An isoleucine on one helix of a Leptolyngbya ferredoxin, with acidic loops close by, marked the site addressed by the heavy and light chains of an antibody Fv.

Target sequence: MTQSMSLEMQRGLQALTTCKKTCTTTLSYYLHSNTQDRDLSLMCLLRDCAEMCLMSTNLMIDGSEFMGRTFLICAEMCDRCAAACEIYSDDPQMMACAEACHACSQYCSSMGRLSSAYFRRPNFDTFEALVAS

Starting design: VH: QVQLTESGPGLVAPSQSLSITCTVSGFSLSSSSVHWVRQPPGKGLEWLVVILPNGRTSYNSALKSRLSISKDNSKSQVFLKMNSLQTDDTAMYYCARLGHLVYWGQGTTLTVSS VL: DIELTQSPATLSVTPGDSVSLSCRASQSVGNYLHWYQQKSHESPRLLIKYASQLESGIPSRFSGSGSGTDFTLSINSVETEDFGMYFCQQLFSRPYTFGGGTKLEIK

The two are predicted to dock like this:
Amino acid sequence: MTQSMSLEMQRGLQALTTCKKTCTTTLSYYLHSNTQDRDLSLMCLLRDCAEMCLMSTNLMIDGSEFMGRTFLICAEMCDRCAAACEIYSDDPQMMACAEACHACSQYCSSMGRLSSAYFRRPNFDTFEALVAS
Amino acid sequence: QVQLTESGPGLVAPSQSLSITCTVSGFSLSSSSVHWVRQPPGKGLEWLVVILPNGRTSYNSALKSRLSISKDNSKSQVFLKMNSLQTDDTAMYYCARLGHLVYWGQGTTLTVSS
Amino acid sequence: DIELTQSPATLSVTPGDSVSLSCRASQSVGNYLHWYQQKSHESPRLLIKYASQLESGIPSRFSGSGSGTDFTLSINSVETEDFGMYFCQQLFSRPYTFGGGTKLEIK
């Protein structure tokens, strides 16, 4: 598997996976530390960003023709999420999430501007296994 | 006790450069952001720039070509530089923590006059 | 940049009156709006965070409401110490712009 993925795709998988995980853990952290006067926008951004990172990961693995446009949307969502976290700049968990979102956004922006020719469709046997699971 | 204290030259001639220092205490620059805001006499507030705990910066685009921010975490100091000063840069300059936690310095007056 | 328009520019009242100050954003800022009071020769003082959350140590006669583009700061029964300037600030998008202010003055 690693021999069949480019170094760029491996770095992208790491960035997307880290961002998804960190947004998920940060949302859980925020909900446990706050029971009143919650920042609804922050909570929605953390959840939405985690979901978009997961979708982007799946489309990258599948070699989807929609990866490029999805990456641009993912980058925008990550930038908004990072900005919301940075309002809480005194909280190390929030800053860690912002940095994961920035790293993910940088990768997605860079790759989203490139043509879909960078993202080859996977072998049909591999794709069918992913879809069947 | 959280404190931010600005210090600067007070009076500067047009076309010269400004350097203002914000000295902080009661918190660490490695774990908090610092913003700069200015207020011309008798006028409103203008947000200038932020430096984040990790050193990442974001500038007001209207002034970005003339502004530079940096910090020294070990000295607990944040530095604002502004080039090509004009008389309409005359203002009170504040450093502040803004966002979820809010703390303002007392401000330092800059007068740009020949 | 997100423009914040405050109205009225000046509000003349007698102590004991109740007043409302308006802040309107040029695009939605959600609830990312703070209200400040500024007296002559002083730094701004935070009153309300996130549109409606009263800051610790601020009298309960102050309240905030609104979301999106239209925001209101209300002062129930103005006291002599309340005269001064009031500013709103959005924290939705950088630059974190301020409104032009409302001056609350004695009639």

All structures and outcomes here were computed by a model, and none was measured at the bench. Numbering is sequential along each chain. Binder residues are marked heavy or light, and the rest belong to the target.

In the starting design, the heavy chain met the target's I87–D90 stretch and the helix carrying M95, E99 and H102. The light chain faced D37–S41 and the R80–I87 helix.

The first mutant carried heavy S31W, S33K, R97Y and H100L. Heavy S31 had grazed S89 and D90, heavy S33 had hydrogen-bonded to S89, and heavy R97 had formed a salt bridge with D90. Heavy H100 had rested against I87 and Y88, with a backbone hydrogen bond to I87. Predicted binding was far weaker, and no reliable complex emerged. Bulkier side chains may have crowded the S89–D90 loop.

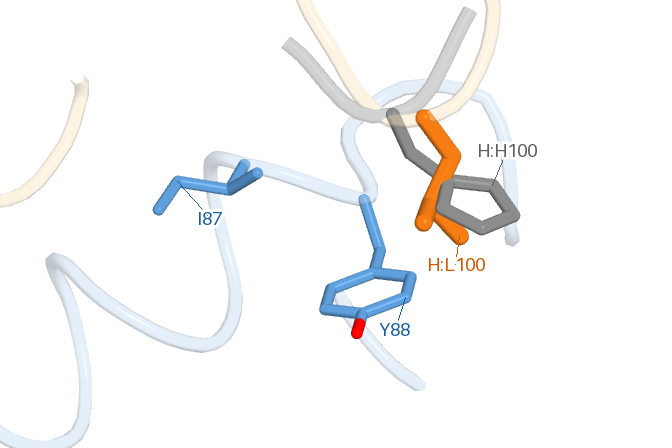
Heavy H100L is overlaid on the earlier pose near I87 and Y88, with the old side chain gray, the new one orange and target residues blue. Here and below, any dashes link polar atoms that lie close in one sampled model; only those that persist from model to model count as bonds in the text.

The second mutant combined heavy P53I, N54Y and R97H with light Y32L. Heavy P53 had lain against S89 and M95, heavy N54 had hydrogen-bonded to E99, and heavy R97 had paired with D90. Light Y32 had hydrogen-bonded to D39 and touched S41 and I87. Computed binding went down sharply, leaving the pose uncertain. Removing polar partners of several target carboxylates at once was a plausible cause.

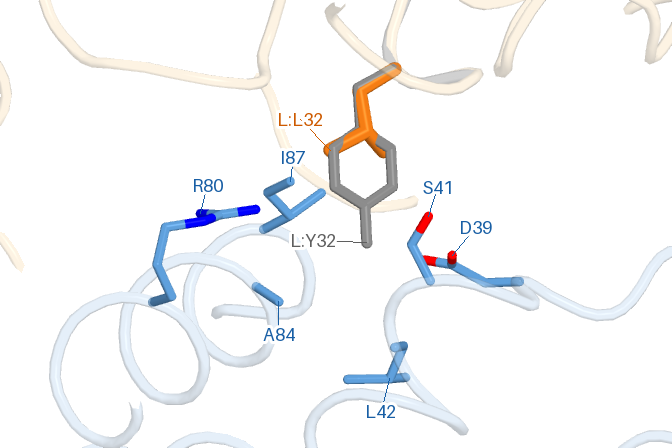
Light Y32L is overlaid on the earlier pose beside D39, S41 and I87.

Heavy S32A and L101E were next tested with light Q53R and F92G. Heavy S32 had hydrogen-bonded to D90, which heavy L101 also touched. Light Q53 had bonded to the D37 backbone, and light F92 had leaned on R80. This mutant was a far poorer predicted binder. With no dependable pose, the cause could not be traced.

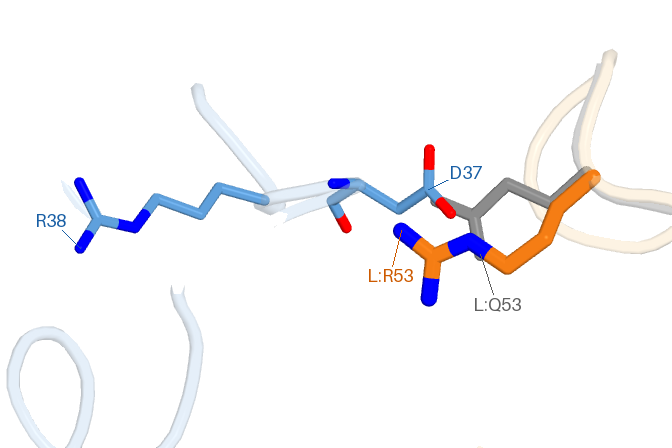
Light Q53R is placed on the earlier pose next to D37 and R38.

Another mutant joined heavy S31N, R56K and L101K to light Y32L. Heavy S31 and L101 had sat by D90, heavy R56 had paired with E99 and touched H102, and light Y32 had spanned D39, S41 and I87. Predicted affinity decreased steeply, and the binder could not be placed with confidence. Leucine lacks the tyrosine's hydrogen-bonding group, which may have contributed.

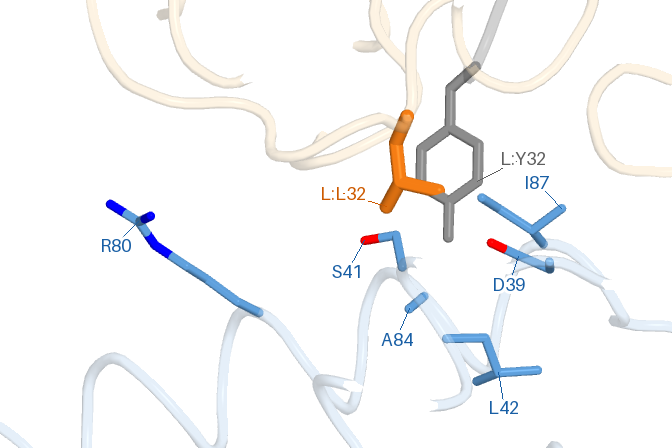
Light Y32L is shown among D39, S41, L42 and I87.

In the fifth mutant, heavy L52M and G99R accompanied light F92M. Heavy L52 had brushed E86 and M95, heavy G99 had just reached I87, and light F92 had contacted R80. The modelled interaction got much weaker and yielded no trustworthy structure. There may have been too little room for arginine so close to the target helix.

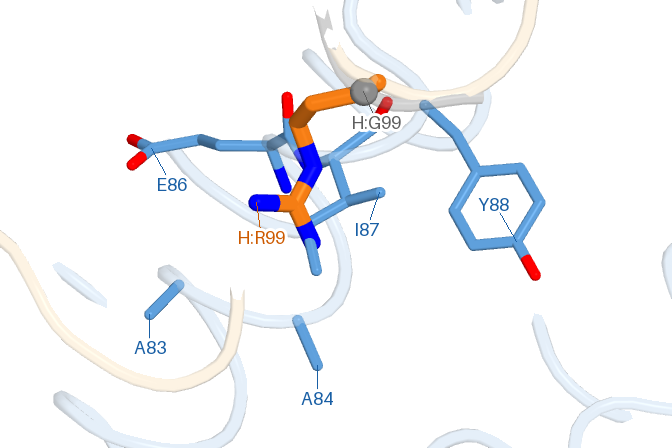
Heavy G99R is overlaid on the earlier pose near E86, I87 and Y88.

Heavy P53T, R97K and L101K were then combined with light L91W. Heavy P53 had touched S89 and M95, heavy R97 and L101 had met D90, and light L91 had pressed against I87. Predicted binding was much weaker, again without a settled pose. Lysines beside D90 were evidently not enough, and the tryptophan may have been too large next to I87.

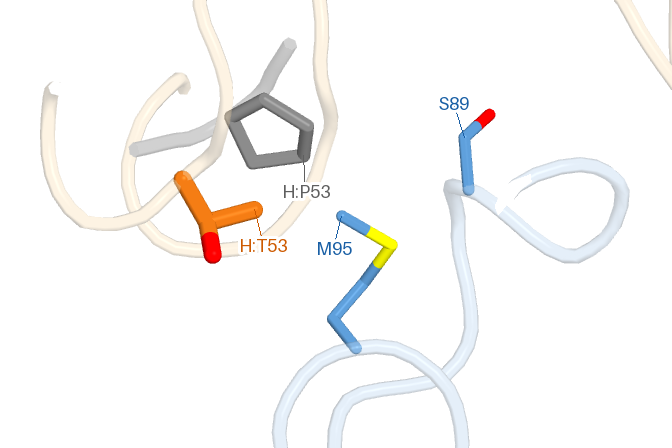
Heavy P53T is shown beside S89 and M95.

The seventh mutant carried heavy S31D, S32A and T57E with light Y96W. Heavy S31 had skirted S89 and D90, and heavy S32 had hydrogen-bonded to D90. Heavy T57 and light Y96 had made no lasting contact. Computed binding went up, and this became the best design so far. Light W96 reached I87, and heavy S33 gained a backbone hydrogen bond to S89. Heavy D31 and A32 only grazed the loop, and heavy E57 stayed clear. The larger ring may have helped bury I87, although no change was tested alone.

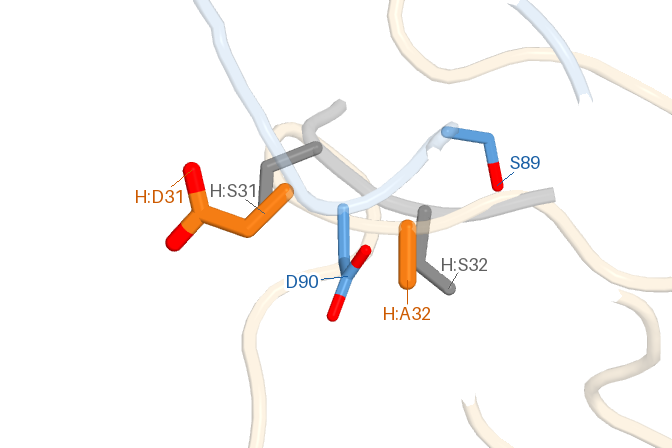
Heavy S32A and S31D are shown next to S89 and D90.

That design then received heavy S33A and H100E with light Y50D and Q53Y. Heavy S33 had bonded to S89, heavy H100 had engaged I87 and Y88, light Y50 had touched I87, and light Q53 had touched D37. The result was a much poorer predicted binder. Heavy A33 lost the S89 bonds, heavy E100 kept only Y88, and light D50 left the interface, while light Y53 still met D37. The new carboxylates probably suited this acidic surface badly, and both positions gave up I87.

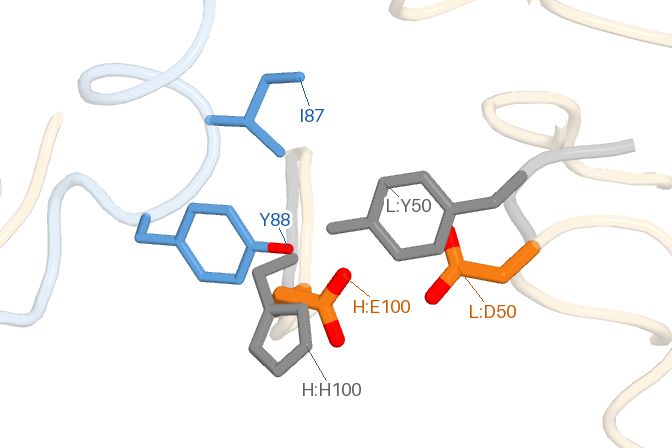
Heavy H100E and light Y50D are shown with I87 and Y88.

The ninth mutant combined heavy A32R, L52Q and G99W with light Y32M. Heavy A32 had bordered S89 and D90, heavy L52 had rested on M95, heavy G99 had skimmed I87, and light Y32 had bonded to D39. Predicted affinity decreased greatly, and no credible pose was found. As with arginine earlier, a large residue at heavy 99 may not have fitted.

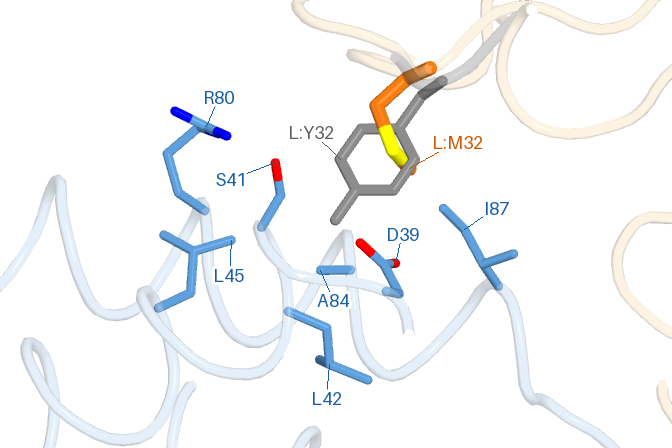
Light Y32M is overlaid on the earlier pose near D39, S41 and I87.

Heavy L101E and light Q53R and F92G were tested again, now on the best design so far. The old residues had touched D90, D37 and R80, respectively. The modelled interaction got weaker. Light R53 bonded to the backbone of D37 and R38, and light S28 and N31 gained bonds to R80 and S41. However, heavy E101 lost D90, light G92 scarcely reached R80, and heavy S33 lost a bond to S89. The added hydrogen bonds apparently did not make up for these losses.

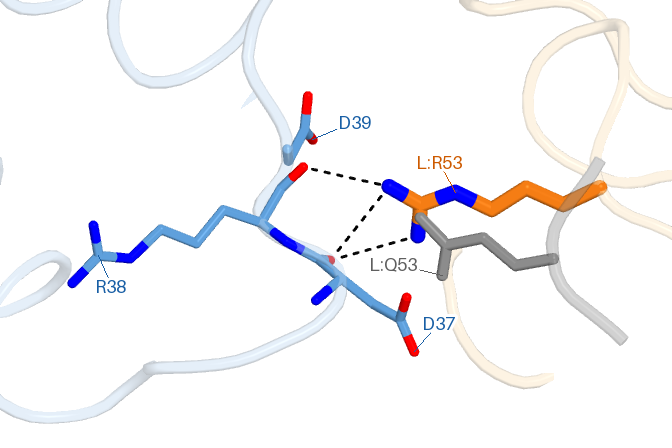
Light Q53R is shown beside D37, R38 and D39.

The next mutant carried heavy S33T, R56K and L101V with light F92S. Heavy S33 had bonded to S89, heavy R56 had engaged E99 and H102, heavy L101 had touched D90, and light F92 had touched R80. Computed binding went down a long way. Heavy K56 lost its partners, the other new residues made only glancing contact, and heavy P53 slipped off S89. Lysine kept the charge, but perhaps lacked the reach and flat face of arginine.

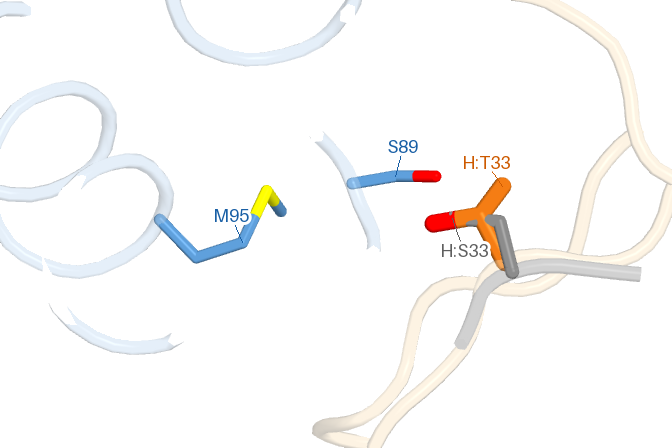
Heavy S33T is shown near S89 and M95.

Heavy A32M and P53F were paired with light N31R and Y32L. Heavy A32 had edged S89 and D90, and heavy P53 had covered S89 and M95. Light N31 had lain at the fringe of D39 and S41, which light Y32 had engaged along with I87. Predicted binding was far weaker. The binder shifted, with heavy F53 against D90, P92 and M95, light L32 touching only I87, and light R31 out of contact. Heavy S33 and N54 lost their bonds to S89 and E99, possibly because the phenyl ring displaced that side of the interface.

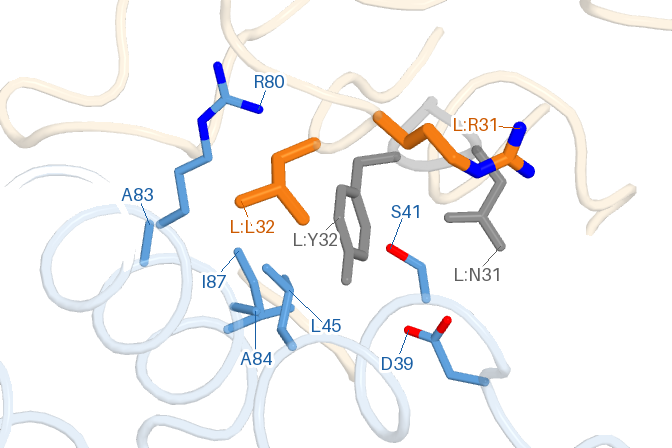
Light Y32L and N31R are shown with D39, S41 and I87.

The thirteenth mutant had heavy A32K and L101D, at positions beside D90, and light F92L, where the ring had met R80. It was a far poorer predicted binder, with no reliable placement. Like arginine and methionine before it, lysine may have been too long for heavy 32.

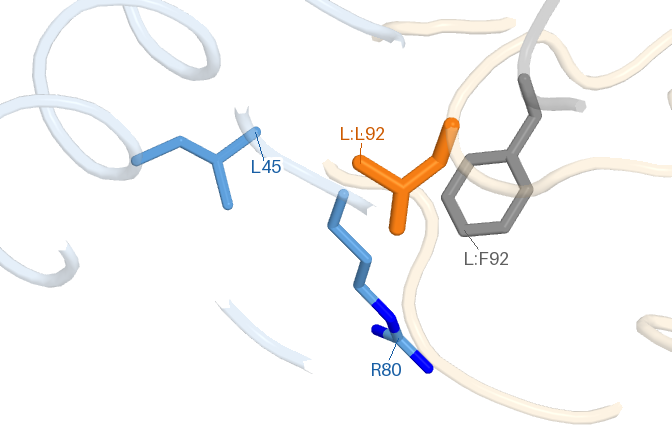
Light F92L is shown near L45 and R80.

Heavy L101E and V102G were then combined with light F92G and R94Y. Heavy L101 had touched D90, heavy V102 had been out of contact, light F92 had leaned on R80, and light R94 had formed a salt bridge with E86. Predicted affinity increased, making this the best design so far. Light G92 bonded to R80 through its backbone, light Y94 settled against A83, heavy H100 bonded to D90, and light N31 bonded to S41. These gains came despite heavy E101 lying near the like-charged D90, the loss of the salt bridges to E86 and E99, and the departure of light Y50 and W96 from I87. Because heavy L101E and light F92G had also appeared in poorer predicted binders, their effect probably depended on light R94Y, heavy V102G or the absence of light Q53R.

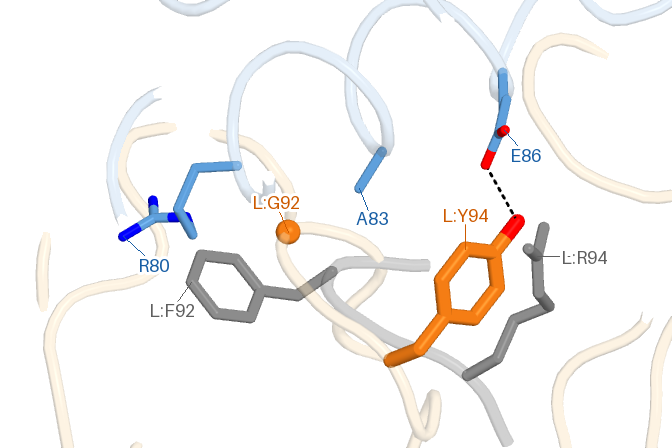
Light F92G and R94Y are shown against R80, A83 and E86.

Onto this design went heavy S33A and H100R with light Y50R. Heavy S33 had bonded to S89, heavy H100 to D37, D90 and the I87 backbone, and light Y50 to D37 and Y88. The modelled interaction got stronger, and all these changes were carried forward. Heavy R100 lay along I87 and Y88 and took over the D90 salt bridge from heavy R97. Light R50 touched D39, heavy A33 only brushed S89, and heavy R56 regained E99. Heavy E101 no longer sat close to D90. The eighth mutant had shared heavy S33A but placed acids at the other two positions, so positive charge there probably suited the target's acidic loops.

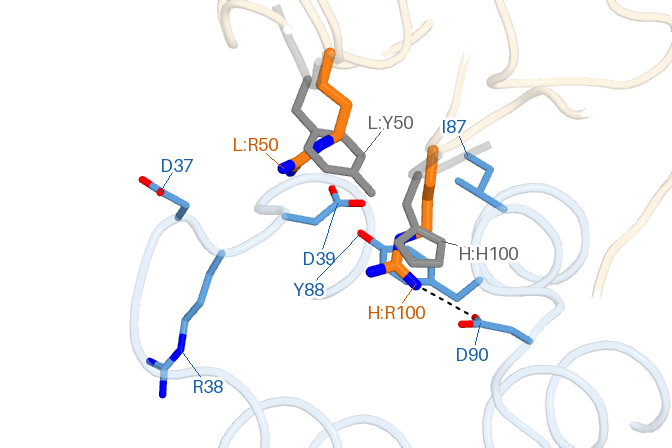
Light Y50R and heavy H100R are shown among D37, D39, I87, Y88 and D90.

The sixteenth mutant reversed those changes with heavy A33S and R100H and light R50Y, and added heavy E101K. Heavy A33 had grazed S89, heavy R100 had engaged I87, Y88 and D90, light R50 had touched D39, and heavy E101 had been free. Computed binding went down. The earlier hydrogen bonds returned, and heavy K101 and R97 both paired with D90, but heavy R56 lost E99 and light S28 lost R80. Extra bonds around D90 apparently could not replace the arrangement seen with the arginines.

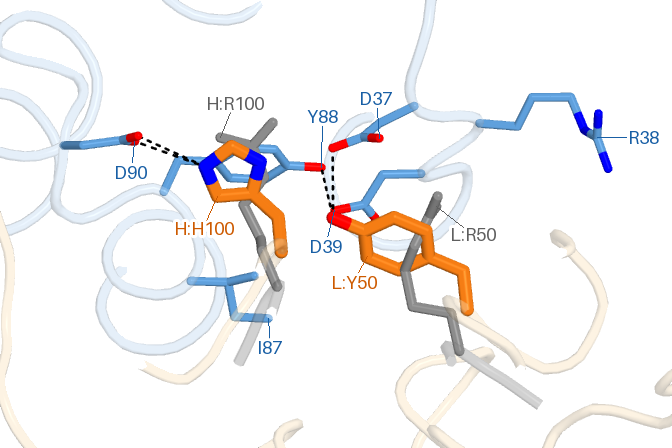
Heavy R100H and light R50Y are shown with D37, D39, I87, Y88 and D90.

Heavy D31K was next tested with light V29D, Y32H and G92I. Heavy D31 had bordered D90, light V29 had bordered R80, and light G92 had bonded to R80. Light Y32 had bonded to D39 and the L42 backbone while touching S41, A84 and I87. Predicted binding was essentially unchanged, and the changes were not kept. Light H32 retained D39, S41 and A84, though it and light L91 lost I87. Light I92 and Q27 engaged R80, while heavy K31 and light D29 stayed peripheral. Histidine, unlike leucine or methionine, offered a ring that could bond to D39, which may explain the tolerance.

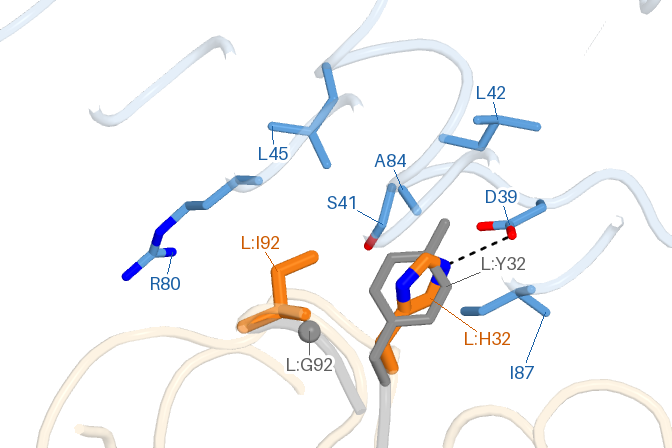
Light Y32H and G92I are shown near D39, S41, R80, A84 and I87.

The best design overall was the fifteenth mutant, a far better predicted binder than the start, with a confidently modelled interface. It carried heavy S31D, S32A, S33A, T57E, H100R, L101E and V102G, and light Y50R, F92G, R94Y and Y96W.

Final design: VH: QVQLTESGPGLVAPSQSLSITCTVSGFSLSDAAVHWVRQPPGKGLEWLVVILPNGRESYNSALKSRLSISKDNSKSQVFLKMNSLQTDDTAMYYCARLGREGYWGQGTTLTVSS VL: DIELTQSPATLSVTPGDSVSLSCRASQSVGNYLHWYQQKSHESPRLLIKRASQLESGIPSRFSGSGSGTDFTLSINSVETEDFGMYFCQQLGSYPWTFGGGTKLEIK

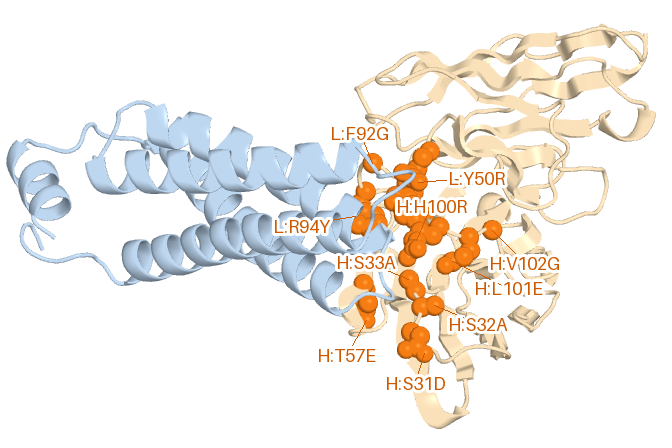
The whole final complex is shown with the target pale blue, the binder pale orange and the side chains that differ from the start as orange spheres.

Although every change was tested in combination, the predictions favored a consistent pattern. Around I87, they favored leucine at light 91 and arginine at heavy 100, whose long side chain covered I87 and Y88 and paired with D90. The D39–S41 region suited a hydrogen-bonding ring at light 32, supported by light N31 and R50. The R80–E86 helix was served by backbone bonds from light S28 and G92 and by light Y94, which touched A83 and bonded to E86. On the other side, heavy L52 and P53 met M95 and S89, while heavy N54 and R56 held E99. The predictions disfavored mutants with long or bulky residues at heavy 32 or 99, acids at heavy 100 and light 50, lysine at heavy 56, a replacement for the heavy 53 proline, or an aliphatic side chain at light 32.